# Designing a nanobody against polyketide-8 synthase acyl carrier protein

The target is polyketide-8 synthase acyl carrier protein from Pseudonocardiaceae.

Target sequence: MNALVAERSDEIKQLVCRVLEVDAEQVSETDLFIDDLEADSMKMIELLAHLEIEFDVEIDEDELARLVNLRGVYEVLSAALDA

Starting nanobody, numbered sequentially along its chain: QVQLVESGGGLVQPGGSLRLSCAASGFPFRYYVMNWYRQVPGQGLEWVTSISRYGRADYADSVKGRFTVSRDNPKSTVSLQMNSLKPEDTGVYYCMAQLLFDPGLQHWGQGTQVTVSS

Every structure and binding outcome here is a computed prediction, not a measurement.

## CDR1 and CDR3 at the target's Ile45 helix

Problem: Does the binder's Tyr31→Met variant bind less well than the starting design, our first template?

Solution: Yes, it is predicted to bind less well. Tyr31 in CDR1 rests on the target's Ile45, while the variant has no reliable pose. Flexible methionine may be a poor replacement for a broad, rigid ring.

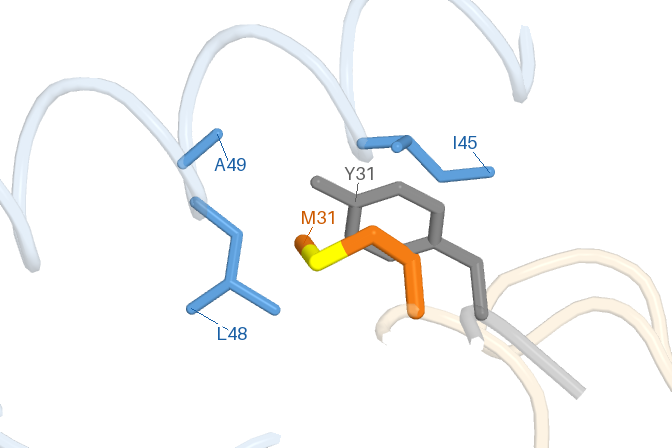
Tyr31→Met near Ile45, Leu48 and Ala49, with the old side chain gray, the new one orange and target residues blue. The close-ups each come from a single predicted structure, whose polar contacts are dashed; some don't hold up in repeat predictions, and the text doesn't count them.

Problem: If the binder carried Leu99→Met/Phe101→Asp, would binding get stronger?

Solution: No, it is expected to weaken. In CDR3, Leu99 meets the target's Ile45, and Phe101 covers Ser41, Met44, Ile45, Leu48 and Leu64. The variant's placement is uncertain. Burying a charge in this oily patch is probably costly, though methionine may also contribute.

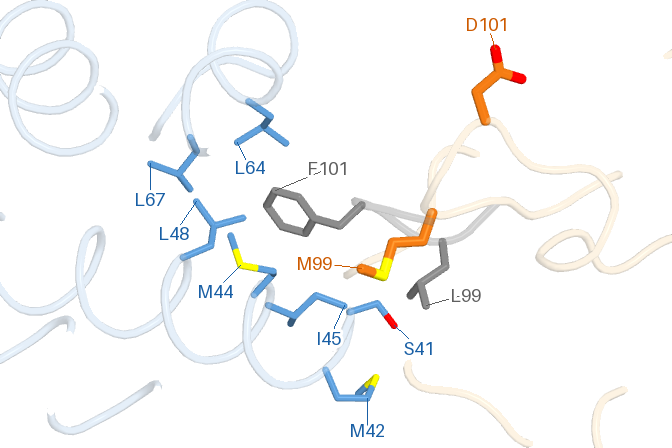
Leu99→Met/Phe101→Asp laid onto the earlier pose, near target Met44, Ile45, Leu48 and Leu64.

## CDR2 and the acidic patch

Problem: Would Arg53→Trp bind less well than the template?

Solution: Yes, predicted binding falls. Arg53 forms salt bridges with the target's Glu52 and Glu61, hydrogen-bonds to the Ile59 backbone and leans on Leu48. Tryptophan cannot form salt bridges, which may explain why no dependable pose emerges.

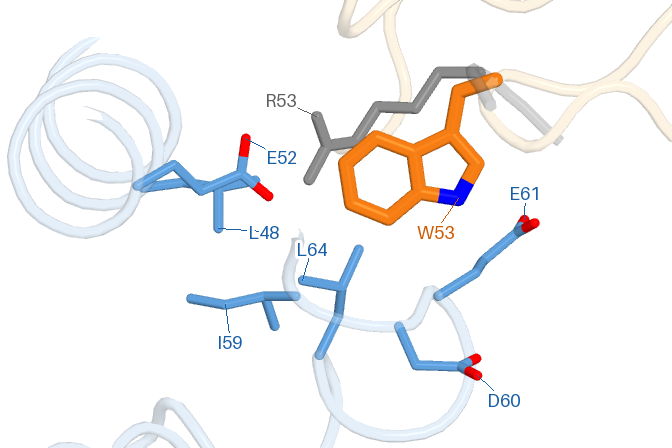
Arg53→Trp near target Leu48, Glu52, Ile59 and Glu61.

Problem: Is there any benefit from Tyr54→Arg/Leu99→Ile?

Solution: None; the pair is a predicted liability. Tyr54 hydrogen-bonds to the target's Glu52 and lies against Glu58, while Leu99 meets Ile45. The variant cannot be placed with confidence. Arginine complements the local charge, but losing the ring or reshaping residue 99 may outweigh that.

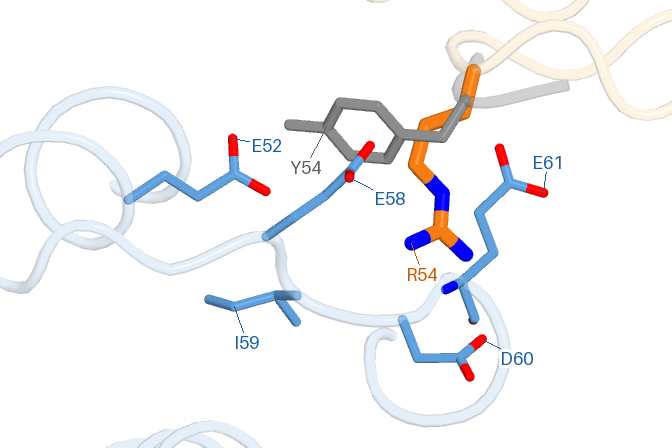
Tyr54→Arg near target Glu52 and Glu58.

Problem: Does Ser52→Ala/Asp102→Asn favour or disfavour binding?

Solution: It favours predicted binding, and this variant becomes the template. Binder residue 52 still sits against the target's Glu61, and residue 102 still only grazes Ser41, so contacts do not explain the gain. Shedding a negative charge near an acidic target could help, but neither substitution is tested alone.

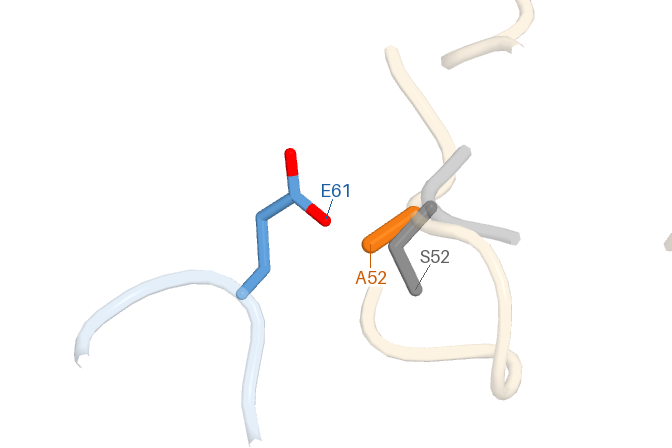
Ser52→Ala beside target Glu61.

## The CDR3 leucines

Problem: What does Leu99→Phe do to binding?

Solution: It weakens binding in the model. The template's Leu99 nestles against the target's Met42 and Ile45, whereas phenylalanine leaves the pose unresolved. Both are hydrophobic, so shape probably matters here.

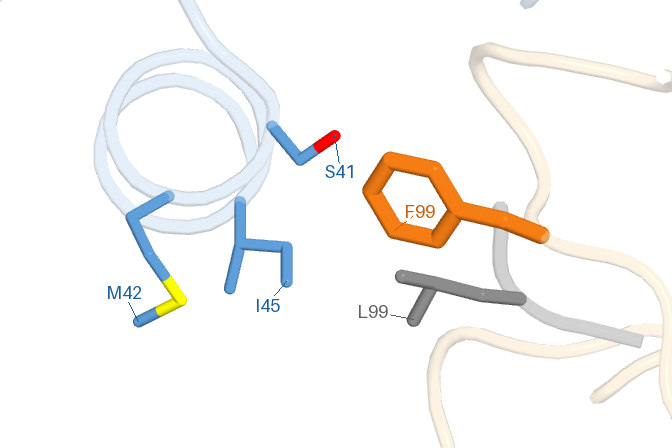
Leu99→Phe near target Met42 and Ile45.

Problem: Does Leu99→Trp/Leu100→Thr bind less well than the template?

Solution: Yes, far less well by prediction. The leucines cover the target's Met42, Ile45 and Leu64, and no trustworthy pose survives their replacement. Tryptophan may crowd the helix, while smaller, polar threonine may leave Leu64 poorly covered.

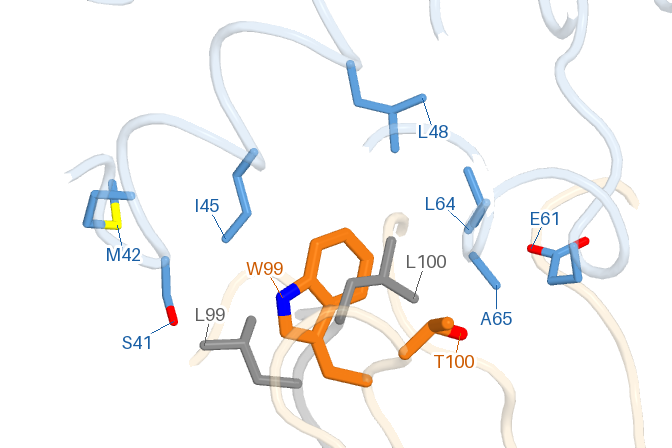
Leu99→Trp/Leu100→Thr near target Met42, Ile45 and Leu64.

Problem: Would carrying Leu100→Met strengthen binding?

Solution: No, computed binding weakens instead. Leu100 presses on the target's Leu64, but the methionine variant has no settled position. Even a similarly sized nonpolar chain apparently misses leucine's fit.

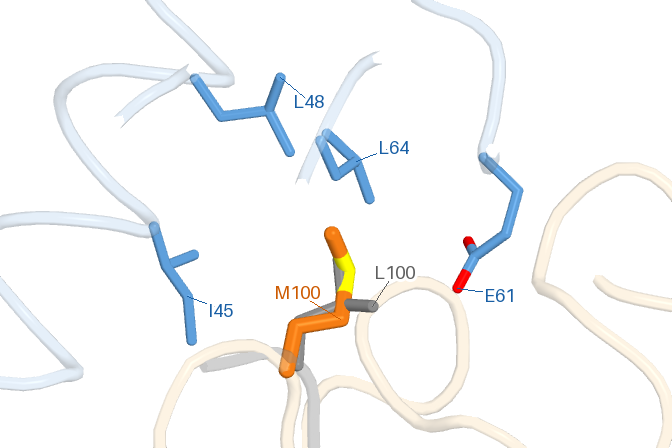
Leu100→Met near target Leu64 and Glu61.

Problem: Would Tyr54→Ser/Leu100→Ile bind less well than the template?

Solution: Yes, the predicted loss is large. Tyr54 engages the target's Glu52 and Glu58, and Leu100 its Leu64; the variant's contacts are uncertain. Serine keeps a hydroxyl without tyrosine's reach, and isoleucine branches closer to the backbone. Either could spoil the fit.

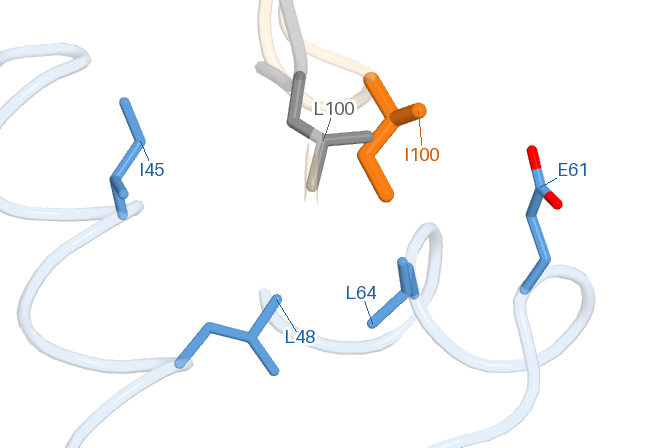
Leu100→Ile near target Leu64 and Glu61.

## In and around CDR1

Problem: Does Val33→Ile bring any benefit?

Solution: No benefit and no harm are predicted, so the template stays. Val33 only brushes the target's Glu61, and isoleucine makes no consistent contact. An extra nonpolar carbon seems to offer a carboxylate little.

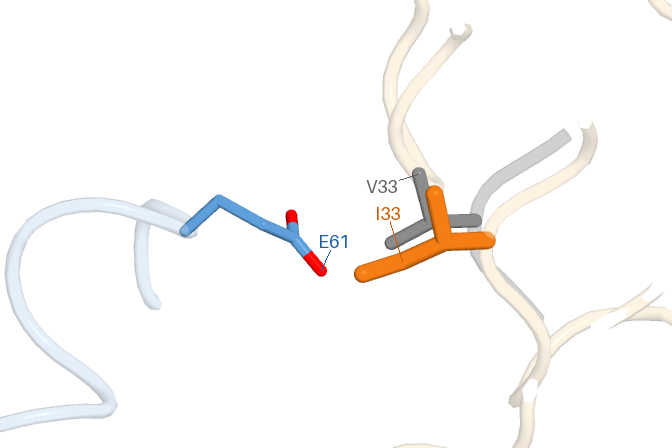
Val33→Ile near target Glu61.

Problem: Does Tyr31→His/Arg53→Lys favour or disfavour binding?

Solution: It strongly disfavours modelled binding. Tyr31 covers the target's Ile45, while Arg53 engages Leu48, Glu52 and the Ile59 backbone. The variant yields no convincing pose. Histidine is smaller and more polar, and lysine keeps the charge without arginine's spread of hydrogen-bond donors, so both may contribute.

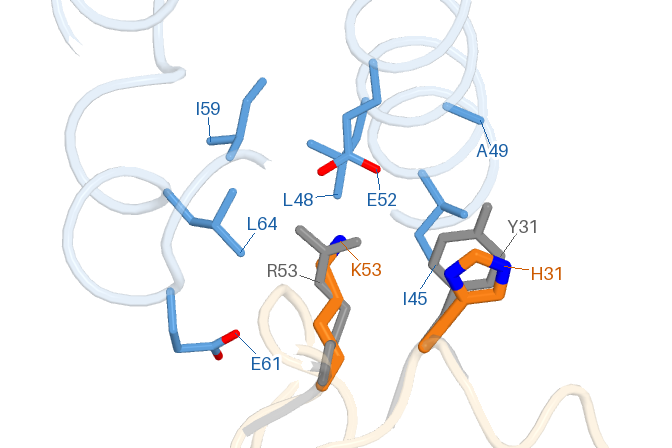
Tyr31→His/Arg53→Lys laid onto the earlier pose, near target Ile45, Leu48, Glu52 and Ile59.

Problem: What does Arg30→Leu do to binding?

Solution: It greatly strengthens predicted binding and is carried forward. Neither side chain holds a steady contact with the target. Elsewhere, the binder's Tyr54 gains contact with the target's Ile59, and its Arg56 loses a salt bridge to Asp60. These shifts hardly explain so large a gain; an indirect effect on loop shape is possible.

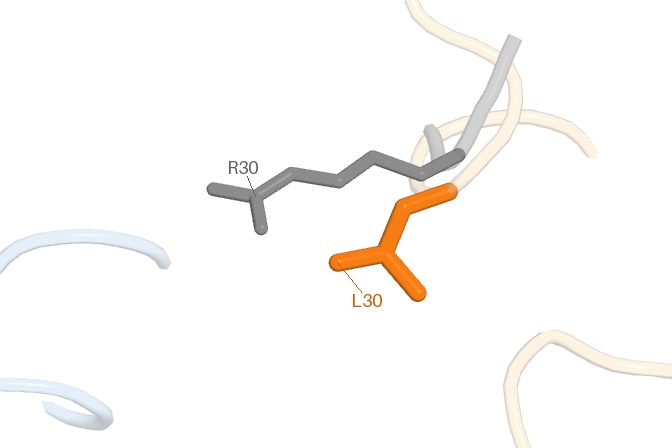
Arg30→Leu, with no target residue close enough to draw.

## The aromatic contacts

Problem: Does Tyr54→Lys/Phe101→Met bind less well than the new template?

Solution: Yes, according to the prediction. Lys54 trades tyrosine's hydrogen bonds to the target's Glu52 and Asp60, and its broad packing, for a salt bridge with Glu58. Met101 keeps the target's Met44 and Ile45, leaves Ser41 and reaches Leu48, Leu64 and Leu67. The binder's Pro28 gains contacts, but its Arg53 lets go of Leu48 and the Ile59 backbone, gaining a backbone hydrogen bond with Glu61. The new contacts seemingly fail to repay those lost.

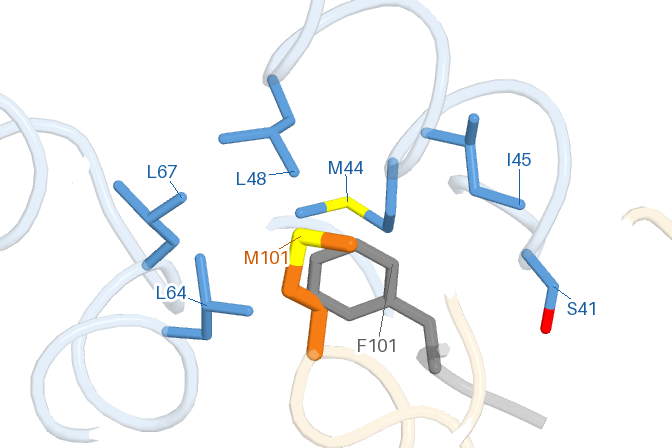
Phe101→Met near target Met44, Ile45, Leu48, Leu64 and Leu67.

Problem: With Leu100→Pro/Phe101→Leu, would binding get stronger?

Solution: No, it is predicted to weaken. Pro100 still meets the target's Leu64, and Leu101 keeps Met44 and Ile45 while exchanging Ser41 for Leu48 and Leu67. The binder's Arg53 regains its salt bridge to Glu61, but its Tyr54 stops packing against Glu52 and Ile59. A reshaped CDR3 may shift the whole binder unfavourably.

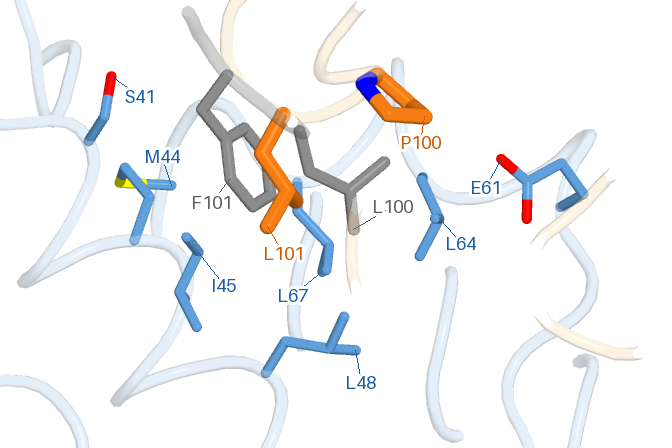
Leu100→Pro/Phe101→Leu near target Met44, Ile45, Leu48 and Leu64.

Problem: Would Tyr31→Ile bind less well than the template?

Solution: Yes, much less well in the model. Tyr31 now spans the target's Ile45 and Leu48, whereas isoleucine reaches only Ile45. Together with the methionine round, this suggests that the site needs a large ring as well as nonpolar surface.

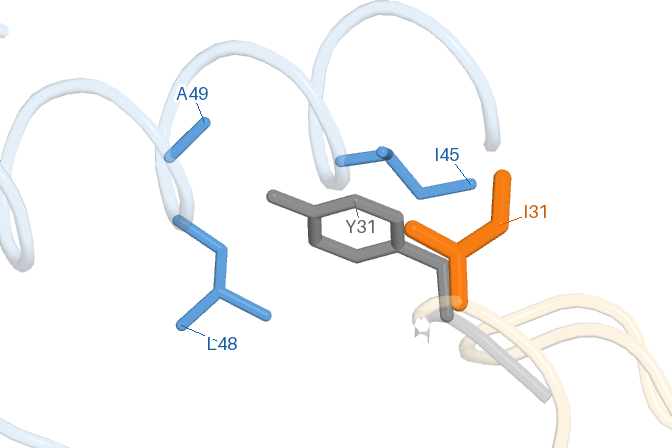
Tyr31→Ile near target Ile45 and Leu48.

## The target's Glu58 to Asp62 stretch

Problem: Is anything gained from Tyr54→Ala/Arg56→Asn?

Solution: No, the pair is a major predicted liability. Tyr54 lies along the target's Glu52, Glu58, Ile59 and Asp60, and Arg56 forms a salt bridge with Asp62. Removing both ring and charge probably loosens CDR2's grip, and the pose becomes doubtful.

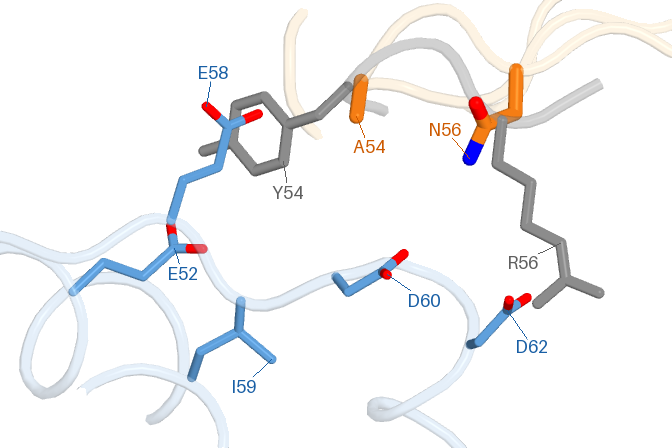
Tyr54→Ala/Arg56→Asn near target Glu52, Glu58, Asp60 and Asp62.

Problem: Does Val33→Thr/Ala52→Ser favour or disfavour binding?

Solution: It favours predicted binding, and both substitutions are kept. Where valine merely skimmed the target's Glu61, Thr33 packs against it and makes a hydrogen bond. The restored Ser52 keeps alanine's Glu61 contact and adds a hydrogen bond to Asp60. The binder's Arg53 and Leu100 also gain contacts with Glu61. Small hydroxyl groups plausibly suit these acidic residues, though their separate contributions are unknown.

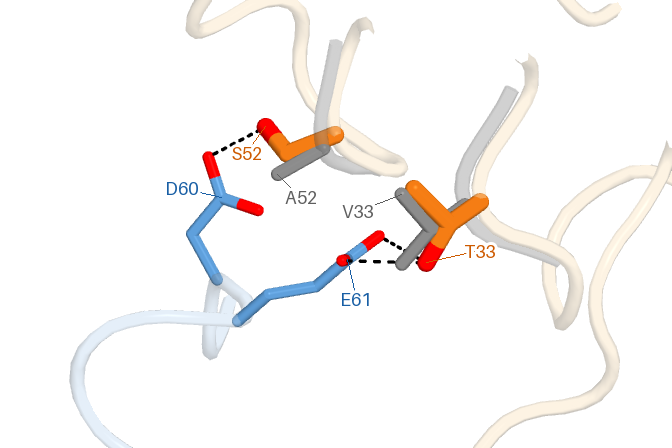
Val33→Thr/Ala52→Ser near target Asp60 and Glu61.

## The whole interface

The best design carries Arg30→Leu/Val33→Thr/Asp102→Asn, with Ser52 back in place. It has a confidently modelled interface and is predicted to bind far better than the start.

Final sequence: QVQLVESGGGLVQPGGSLRLSCAASGFPFLYYTMNWYRQVPGQGLEWVTSISRYGRADYADSVKGRFTVSRDNPKSTVSLQMNSLKPEDTGVYYCMAQLLFNPGLQHWGQGTQVTVSS

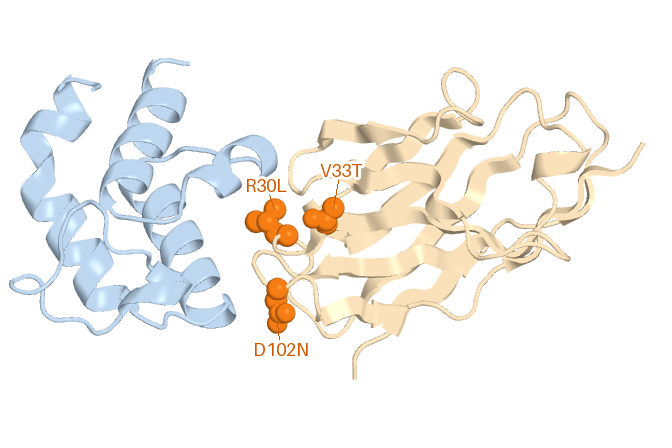
The final complex, with the target pale blue, the binder pale orange and side chains that differ from the start as orange spheres.

On the target's hydrophobic patch of Met44, Ile45, Leu48 and Leu64, the predictions favour a binder with aromatic Tyr31 and Phe101, plus leucines at 99 and 100. Against the target's acidic Glu52, Asp60, Glu61 and Asp62, they favour positively charged Arg53 and Arg56, the ring and hydroxyl of Tyr54, and small hydrogen-bonding side chains at 33 and 52. At the binder's edge, they prefer leucine to arginine at 30 and possibly neutral asparagine at 102.

The predictions argue against replacing Tyr31 or Arg53, enlarging Leu99, or treating hydrophobic side chains as interchangeable. Keeping Tyr54, Arg56 and Phe101 also looks prudent, although each is changed only alongside another residue.